# Mutants of a nanobody designed against a (2Fe-2S) ferredoxin domain-containing protein

The target was a (2Fe-2S) ferredoxin domain-containing protein from Bacteroidota.

Target sequence: MKPKNQIIICMGSSCYSRGNRVSLELIKAWLSERNLEAEVGFKGQLCSGLCSKGPVITINNHVYQDVHPANIINILKTALSGSQV

Starting nanobody, numbered sequentially along the chain: QVQLVESGGGLVQAGGSLRLSCAVSGRTSSIFSVGWFRQAPGKEREFVAGIDWSDGSTYVADSAKGRFTISRDNAKNSVYLQMDSLKPEDTALYYCAALTYTPDDDPGTFDLNFYWGQGTQVTVSS

The two are predicted to dock like this:
């Protein structure tokens, strides 16, 4: 009972206020539209240690920095398609 | 487990107003925020407005700033979206959604879950 993919979004106050608030909602809507909610784990964290380089999102142990609502969907497509290198 | 029931949608002329309601029930103690989203045909679902459960802070998408207001009635466990100065491009299916979080076994993280209503249609005619 483990998802094949995992997203961890930083919900610390700096990351949250600088864009992760909106990115969080876009990620959830994107997963729902594709019926991926059962296959992708979605977790929050309050202290990534990287807040000065944020907003931060981690997908499958890959840390993405400077994440914004304008780029989050492209990041999801790249990271979750796995075989599209 | 959170249930959400939307109401208040309908047909309205451009420039008019509607107030959407979202009744929230179930395990409301785990709610982080409640928000409104909308989806027009052929488009992706987009965020409209949200309200944080702990302090009542509100967030409104740029497309709705100055026209839409989100509010909460704690006694009724209800969230409202007041939509003023409606435009035909506001036509969409509007969803209420709750974001919840629960502790997990990993230190420093928690599980995130969204619960969605079935949606209420808003149609704005010229």
């Amino acid at each position: 009972m483990k998802p094949k993919n995992q997203i961890i979004i930083c919900m610390g106050s700096s990351c949250y206020s600088r864009g992760n608030r909106v990115s969080l909602e876009l990620i959830k809507a994107w997963l729902s539209e594709r019926n991926l909610e059962a296959e992708v784990g979605f977790k929050g964290q309050l202290c990534s240690g990287l807040c000065s380089k944020g907003p931060v999102i981690t997908i499958n142990n890959h840390v993405y920095q400077d994440v914004h609502p304008a780029n989050i969907i492209n990041i999801l497509k790249t990271a979750l398609s796995g075989s599209q290198v | 487990q959170v249930q959400l029931v939307e109401s208040g949608g309908g047909l309205v002329q451009a420039g008019g107003s509607l107030r959407l309601s979202c009744a929230v029930s179930g395990r409301t103690s785990s709610i982080f925020s409640v928000g409104w989203f909308r989806q027009a045909p052929g488009k992706e679902r987009e965020f409209v407005a949200g309200i944080d459960w702990s302090d009542g802070s509100t967030y409104v998408a740029d497309s709705a700033k100055g026209r839409f207001t989100i509010s909460r009635d704690n006694a009724k466990n209800s969230v409202y979206l007041q939509m003023d100065s409606l435009k035909p491009e506001d036509t969409a299916l509007y969803y209420c959604a709750a974001l919840t979080y629960t502790p997990d076994d990993d230190p420093g993280t928690f599980d995130l879950n969204f619960y969605w209503g079935q949606g209420t249609q808003v149609t704005v005619s010229s």

All structures and binding effects described here were computed, not measured.

## G56S and Y59F

Both mutations lay in the binder's CDR2, where Gly56 had no steady contact and Tyr59 rested against target Arg21. In our computational screen, the pair was predicted to strengthen binding, and this mutant became the reference. Phe59 touched target Arg21 and Glu25, and binder Ser57 gained a hydrogen bond to that arginine. Ser56 made no lasting contact, but either mutation may have settled the loop.

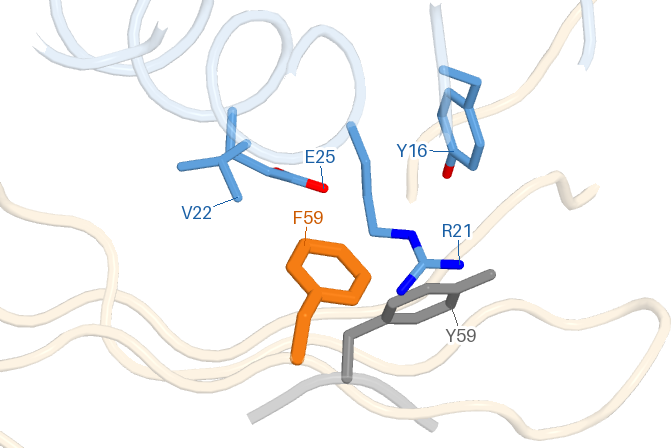
Y59F, with the old side chain in gray, the new one in orange, and target Tyr16, Arg21, Val22 and Glu25 in blue. The close-ups each come from a single predicted structure, whose polar contacts are dashed; the description keeps to bonds found in a majority of the models.

## T109S and F110Y

In CDR3, Thr109 touched target Gln45, while Phe110 covered target Met11, Gly44, Gln45 and Leu46 and made a backbone hydrogen bond with Gly44. For this mutant, expected binding was far weaker than the reference's. It could not be placed reliably on the target, possibly because the added hydroxyl suited that largely nonpolar patch poorly.

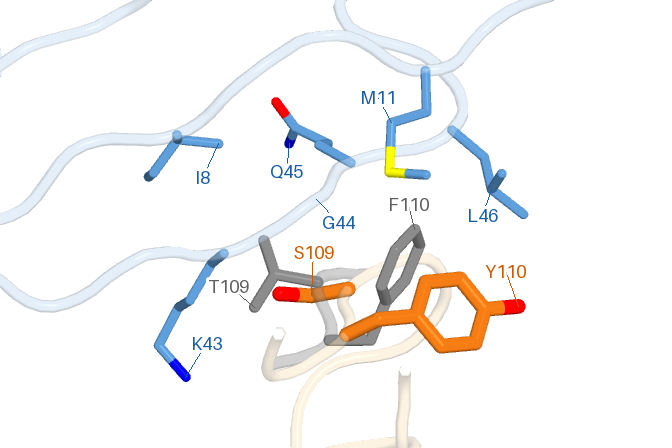
F110Y and T109S with target Met11, Gly44, Gln45 and Leu46.

## F59Y and F114W

Binder Phe59 lay against target Arg21 and Glu25, and CDR3 Phe114 against target Lys28. Together, the mutations appeared detrimental to predicted binding. Trp114 additionally reached target Leu24 and Phe42, but Tyr59 lost target Glu25, and binder Arg45 and Ser57 lost hydrogen bonds. The broader packing apparently did not compensate.

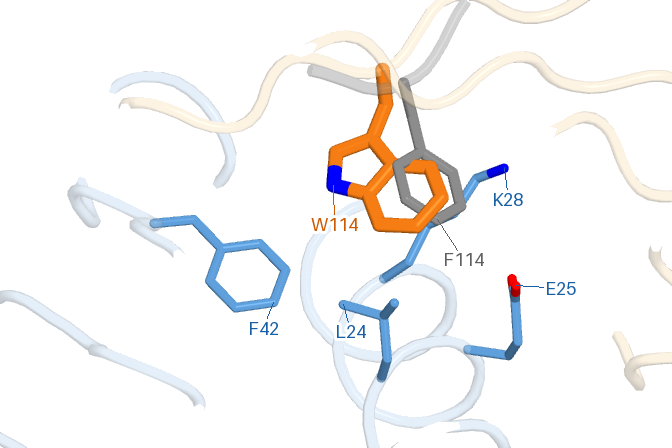
F114W with target Leu24, Glu25, Lys28 and Phe42.

## L99I and L112H

In CDR3, Leu99 touched target Leu24, while Leu112 sat against target Met11, Phe42, Lys43 and Gly44, its backbone hydrogen-bonded to Phe42. Put simply, the mutant was predicted to stick far less tightly. No dependable complex emerged. Polar histidine in a hydrophobic site seemed a likelier cause than the conservative isoleucine.

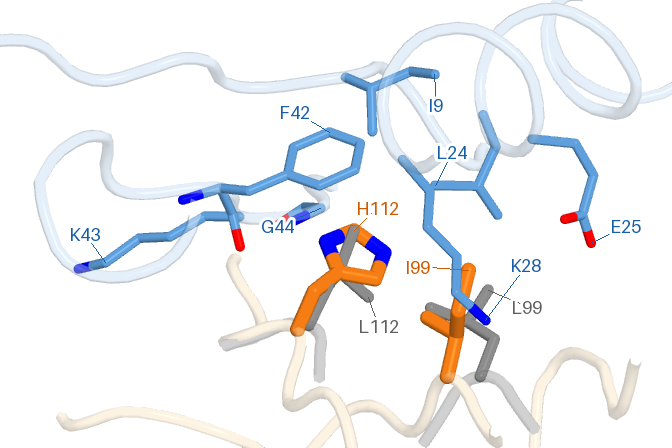
L112H and L99I with target Leu24, Lys28, Phe42 and Gly44.

## F59M and L112G

These mutations removed the binder's ring beside target Arg21 and Glu25 and its leucine side chain beside target Met11 and Phe42. Our screen predicted that they would greatly weaken binding. The binding geometry was left uncertain. Glycine probably left a cavity and loosened the backbone that paired with the target strand.

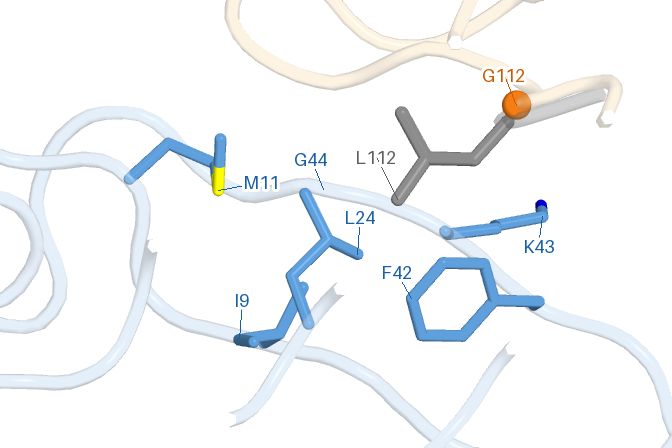
L112G with target Met11, Phe42, Lys43 and Gly44.

## D52W and F114Y

CDR2 Asp52 packed against and hydrogen-bonded to target Tyr16 and formed a salt bridge with target Arg21; binder Phe114 touched target Lys28. Expected binding for this mutant fell far below the reference's. No convincing arrangement was found. Bulky, neutral tryptophan could not keep the salt bridge, although the tyrosine may also have contributed.

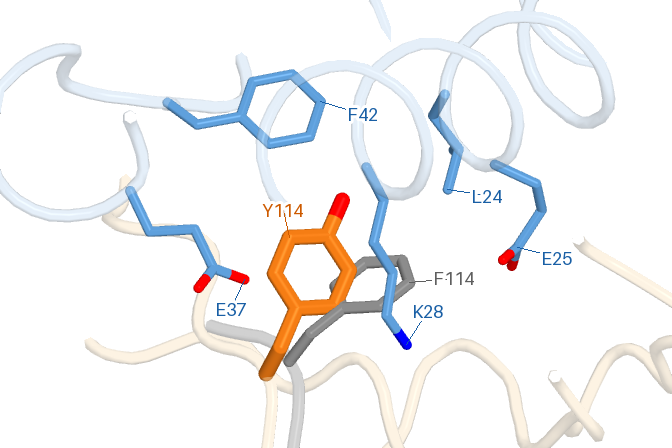
F114Y with target Lys28, Glu37 and Phe42.

## F32M and D105F

CDR1 Phe32 leaned on target Met11 and Tyr16, whereas CDR3 Asp105 had no steady partner. The pair appeared highly detrimental to modelled binding. Without a reliable complex, the contacts offered no explanation.

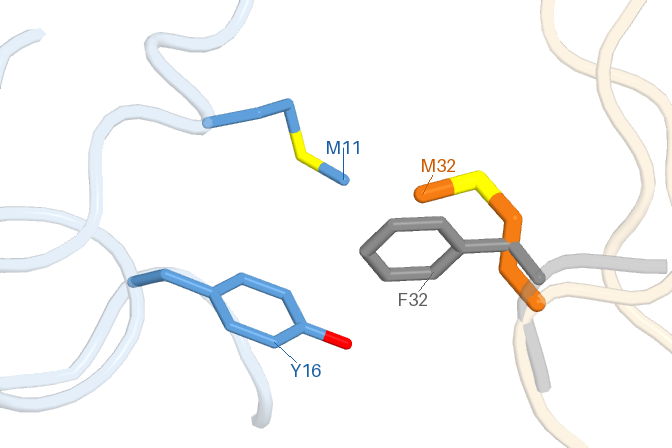
F32M with target Met11 and Tyr16.

## D111E and L112P

CDR3 Asp111 formed a salt bridge with target Lys43, next to the backbone bond between binder Leu112 and target Phe42. In short, the mutant was predicted to hold the target much less tightly. Its position was unresolved. Glutamate preserved the charge, so suspicion fell on proline, which lacks a backbone NH and disrupts strand pairing.

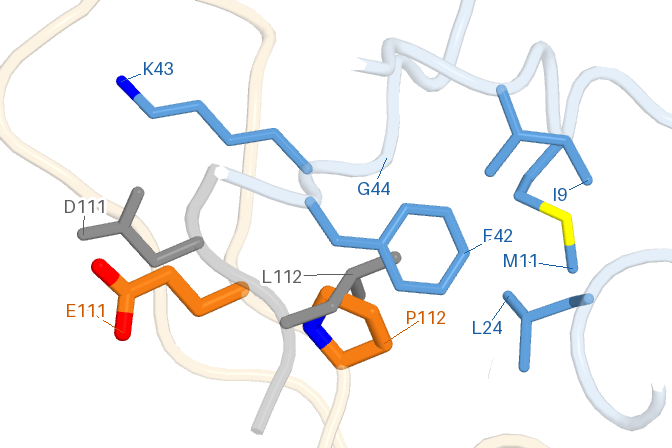
L112P and D111E with target Met11, Phe42, Lys43 and Gly44.

## S29D and L99T

CDR1 Ser29 had no steady contact, and binder Leu99 touched target Leu24. In our screen, the pair was predicted to strengthen binding greatly, and this mutant became the reference, retaining G56S and Y59F. Thr99 hydrogen-bonded to target Lys28, Asp29 found no partner, and binder Arg45 lost its backbone bond to target Glu33. A small hydroxyl-bearing residue plausibly suited the lysine's charged tip better than leucine did, though neither mutation was tested alone.

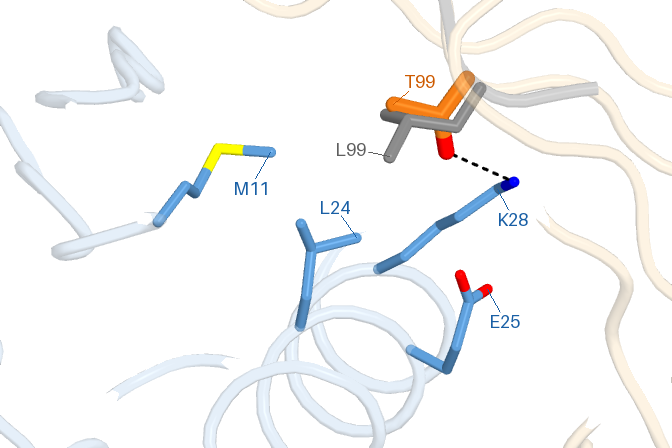
L99T with target Met11, Leu24, Glu25 and Lys28.

## T109Q and F110D

Binder Thr109 touched target Gln45, and binder Phe110 covered the patch around target Met11 and Leu46. For this mutant, expected binding was far weaker than the new reference's. Gln109 only grazed the target. Asp110 kept the backbone bond to target Gly44 but none of the ring's packing, and binder Leu112 lost target Met11. Backbone pairing alone was apparently insufficient.

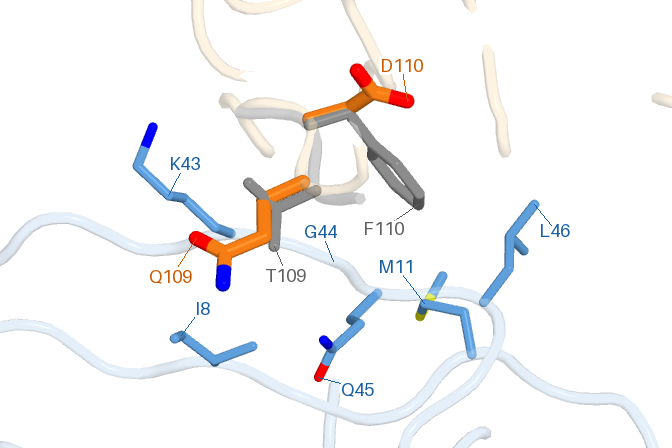
F110D and T109Q with target Met11, Gly44, Gln45 and Leu46.

## F32Y and T99L

Binder Phe32 contacted target Met11 and Tyr16, and binder Thr99 bonded to target Lys28. These mutations appeared strongly detrimental to computed binding. Tyr32 kept both contacts, while Leu99 traded the hydrogen bond for contact with target Leu24. That trade was the likelier cause, although a penalty from the tyrosine could not be excluded.

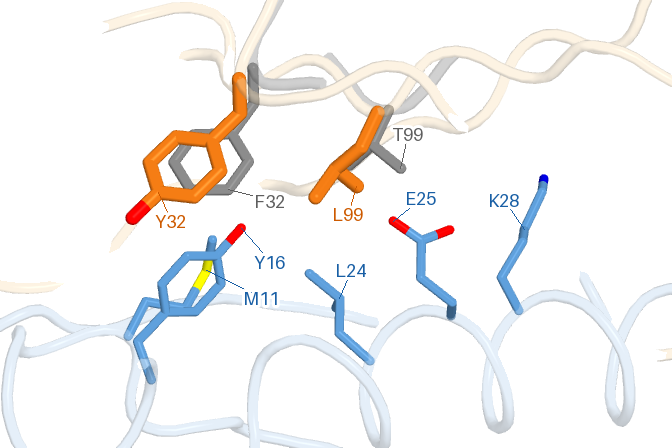
F32Y and T99L with target Met11, Tyr16, Leu24 and Lys28.

## F59Y and F110E

Binder Phe59 lay on target Arg21 and Glu25, and binder Phe110 on target Met11 and Gly44 to Leu46. Put simply, the mutant was predicted to stick less tightly. Glu110 retained only target Leu46 and the backbone bond, and binder Leu112 lost target Met11. Reduced hydrophobic cover probably outweighed the gains, which included a hydrogen bond from Tyr59 to target Glu25.

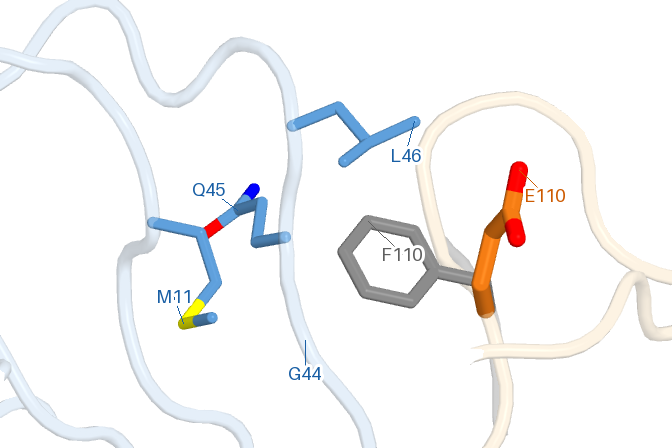
F110E with target Met11, Gly44, Gln45 and Leu46.

## D52L and L112Y

Binder Asp52 engaged target Tyr16 and Arg21, while binder Leu112 nestled against target Met11 and Phe42. Our screen predicted that the pair would weaken binding sharply. Leu52 still touched the tyrosine but lost both polar interactions, and binder Ser57 released the arginine. Tyr112 kept its backbone bond but met target Leu24 in place of Met11. Lost charge pairing, an oversized ring or both could have been responsible.

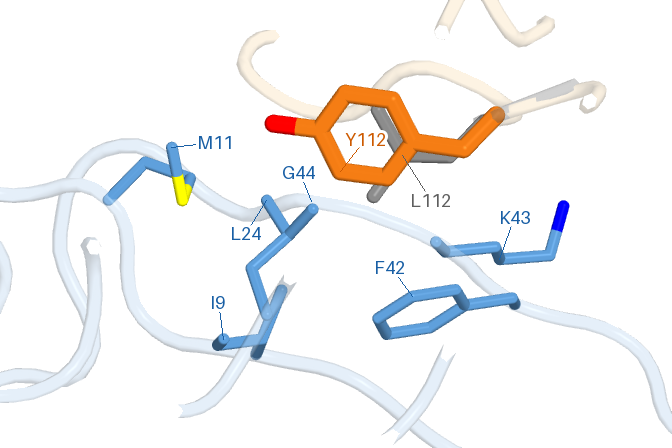
L112Y with target Met11, Leu24, Phe42 and Gly44.

## F32L and D111N

Binder Phe32 rested on target Met11 and Tyr16, and binder Asp111 paired with target Lys43. Expected binding was about on par with that of the reference, which was retained. Both new residues merely brushed the target. The ring and salt bridge thus seemed dispensable here, the latter perhaps because binder Asp104 also engaged that lysine and now packed against it.

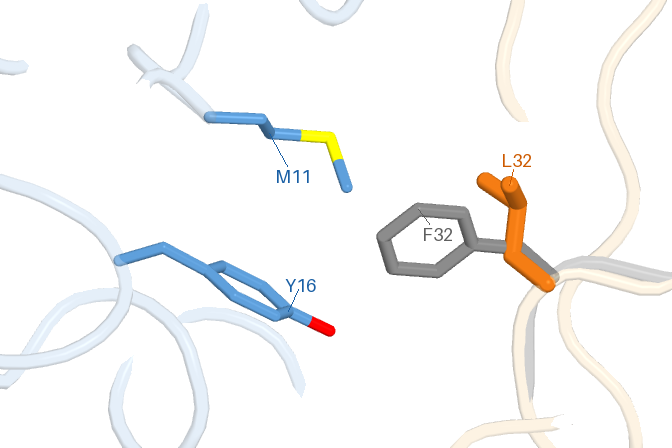
F32L with target Met11 and Tyr16.

## T99L and F114Y

Binder Thr99 bonded to target Lys28, and in this reference binder Phe114 touched target Lys28, Glu37 and Phe42. The pair appeared very detrimental to predicted binding. Leu99 returned to target Leu24, Tyr114 lay on target Glu25 and Lys28, and framework Phe37 and Trp116 lost contact with the lysine. Both mutants that restored Leu99 had fared badly despite keeping Asp29, which supported a role for the threonine.

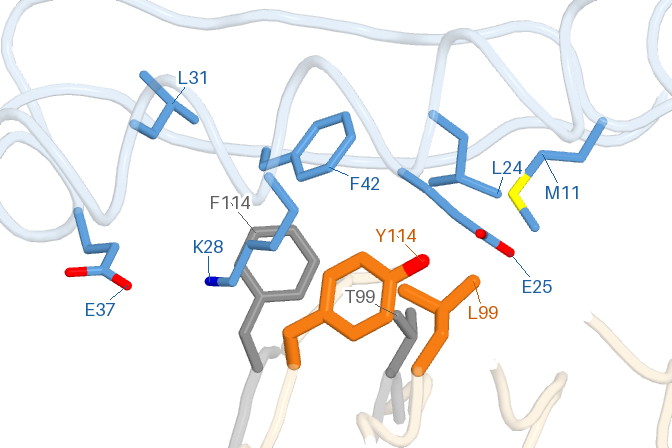
F114Y and T99L with target Leu24, Glu25, Lys28, Glu37 and Phe42.

## D111G and F114N

These mutations removed the binder's acid facing target Lys43 and its ring against target Lys28, Glu37 and Phe42. In short, the mutant was modelled as holding the target less tightly. Gly111 made scant contact, and Asn114 kept only target Lys28. Lost ring packing or a looser backbone may have outweighed new polar contacts from binder Ser33 to target Glu25 and binder Asp106 to target Lys43.

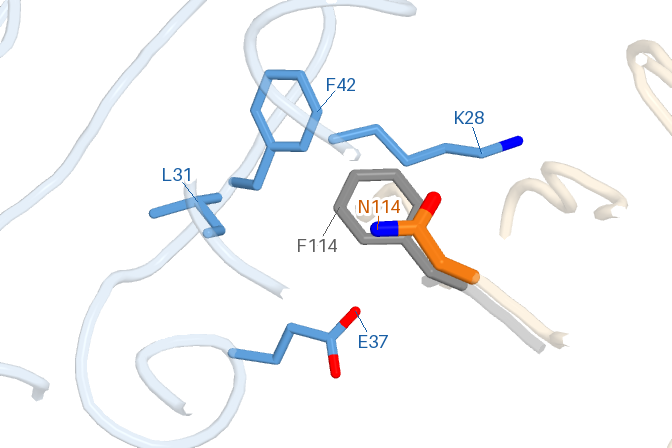
F114N with target Lys28, Leu31, Glu37 and Phe42.

## F110R and L112Q

Binder Phe110 and Leu112 together covered target Met11 and the stretch from Phe42 to Leu46. In our screen, the mutations were predicted to weaken binding severely. No trustworthy complex resulted. Polar side chains probably replaced the hydrophobic pair poorly, and target Lys43 may have repelled the arginine.

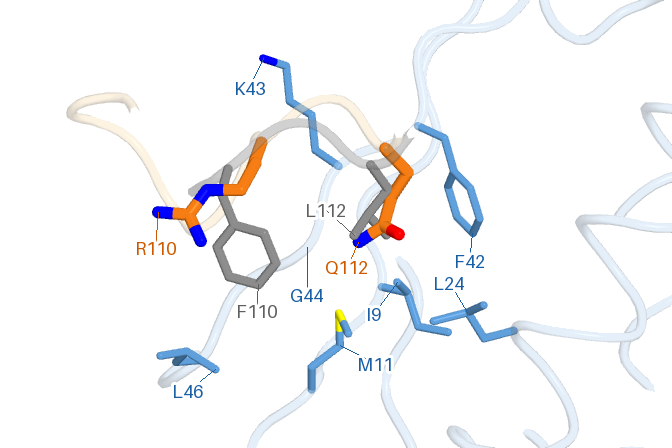
F110R and L112Q laid onto the reference's pose, with target Met11, Phe42, Lys43 and Leu46.

## F110I and L112E

The same two binder residues shared target Met11 and paired through their backbones with target Gly44 and Phe42. Expected binding for this mutant was far weaker than the reference's. Its placement remained uncertain. Isoleucine was still hydrophobic, so the cost of burying glutamate seemed the likelier cause.

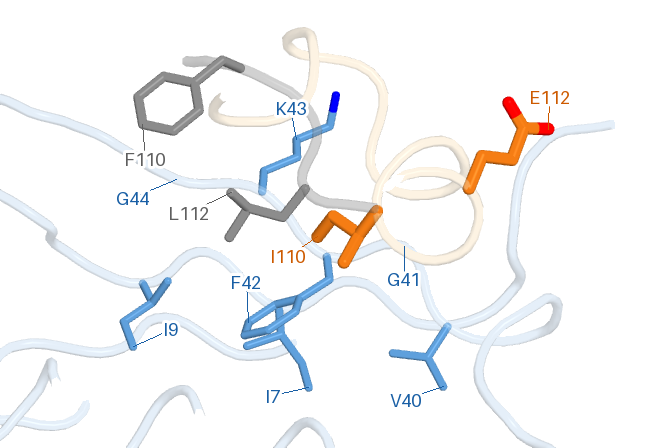
L112E and F110I laid onto the reference's pose, with target Ile9, Phe42, Lys43 and Gly44.

## G56S, Y59F, S29D and L99T combined

The best design carried these four mutations. It was predicted to bind far better than the starting nanobody, with moderate confidence in the modelled interface.

Final sequence: QVQLVESGGGLVQAGGSLRLSCAVSGRTDSIFSVGWFRQAPGKEREFVAGIDWSDSSTFVADSAKGRFTISRDNAKNSVYLQMDSLKPEDTALYYCAATTYTPDDDPGTFDLNFYWGQGTQVTVSS

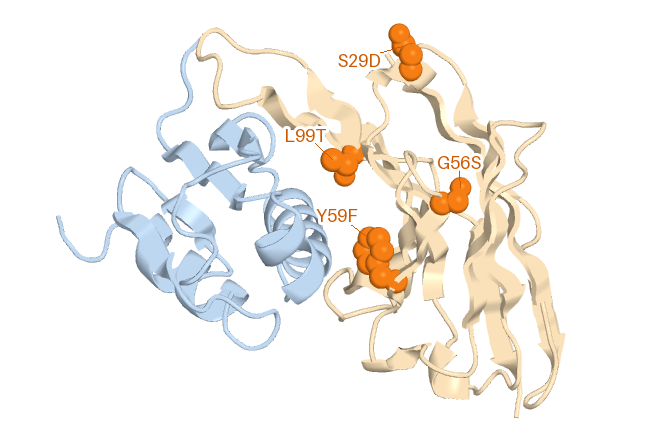
The final complex, with the target in pale blue, the binder in pale orange and side chains that differ from the start as orange spheres.

The predictions favored a binder whose CDR3 backbone paired with target Phe42 and Gly44 while its hydrophobic Phe110 and Leu112 covered target Met11. Around target Lys28, they favored a small hydrogen-bonding residue at binder position 99 and phenylalanine at 114. Near target Tyr16 and Arg21, they favored an acid at binder position 52 and phenylalanine at 59. Binder positions 32 and 111 tolerated leucine and asparagine together.

Because mutations came in pairs, these preferences remained inferences. The predictions argued against polar or charged residues at binder positions 110 and 112, against glycine, proline or a large ring at 112, and against hydrophobic replacements for binder Asp52 or Thr99.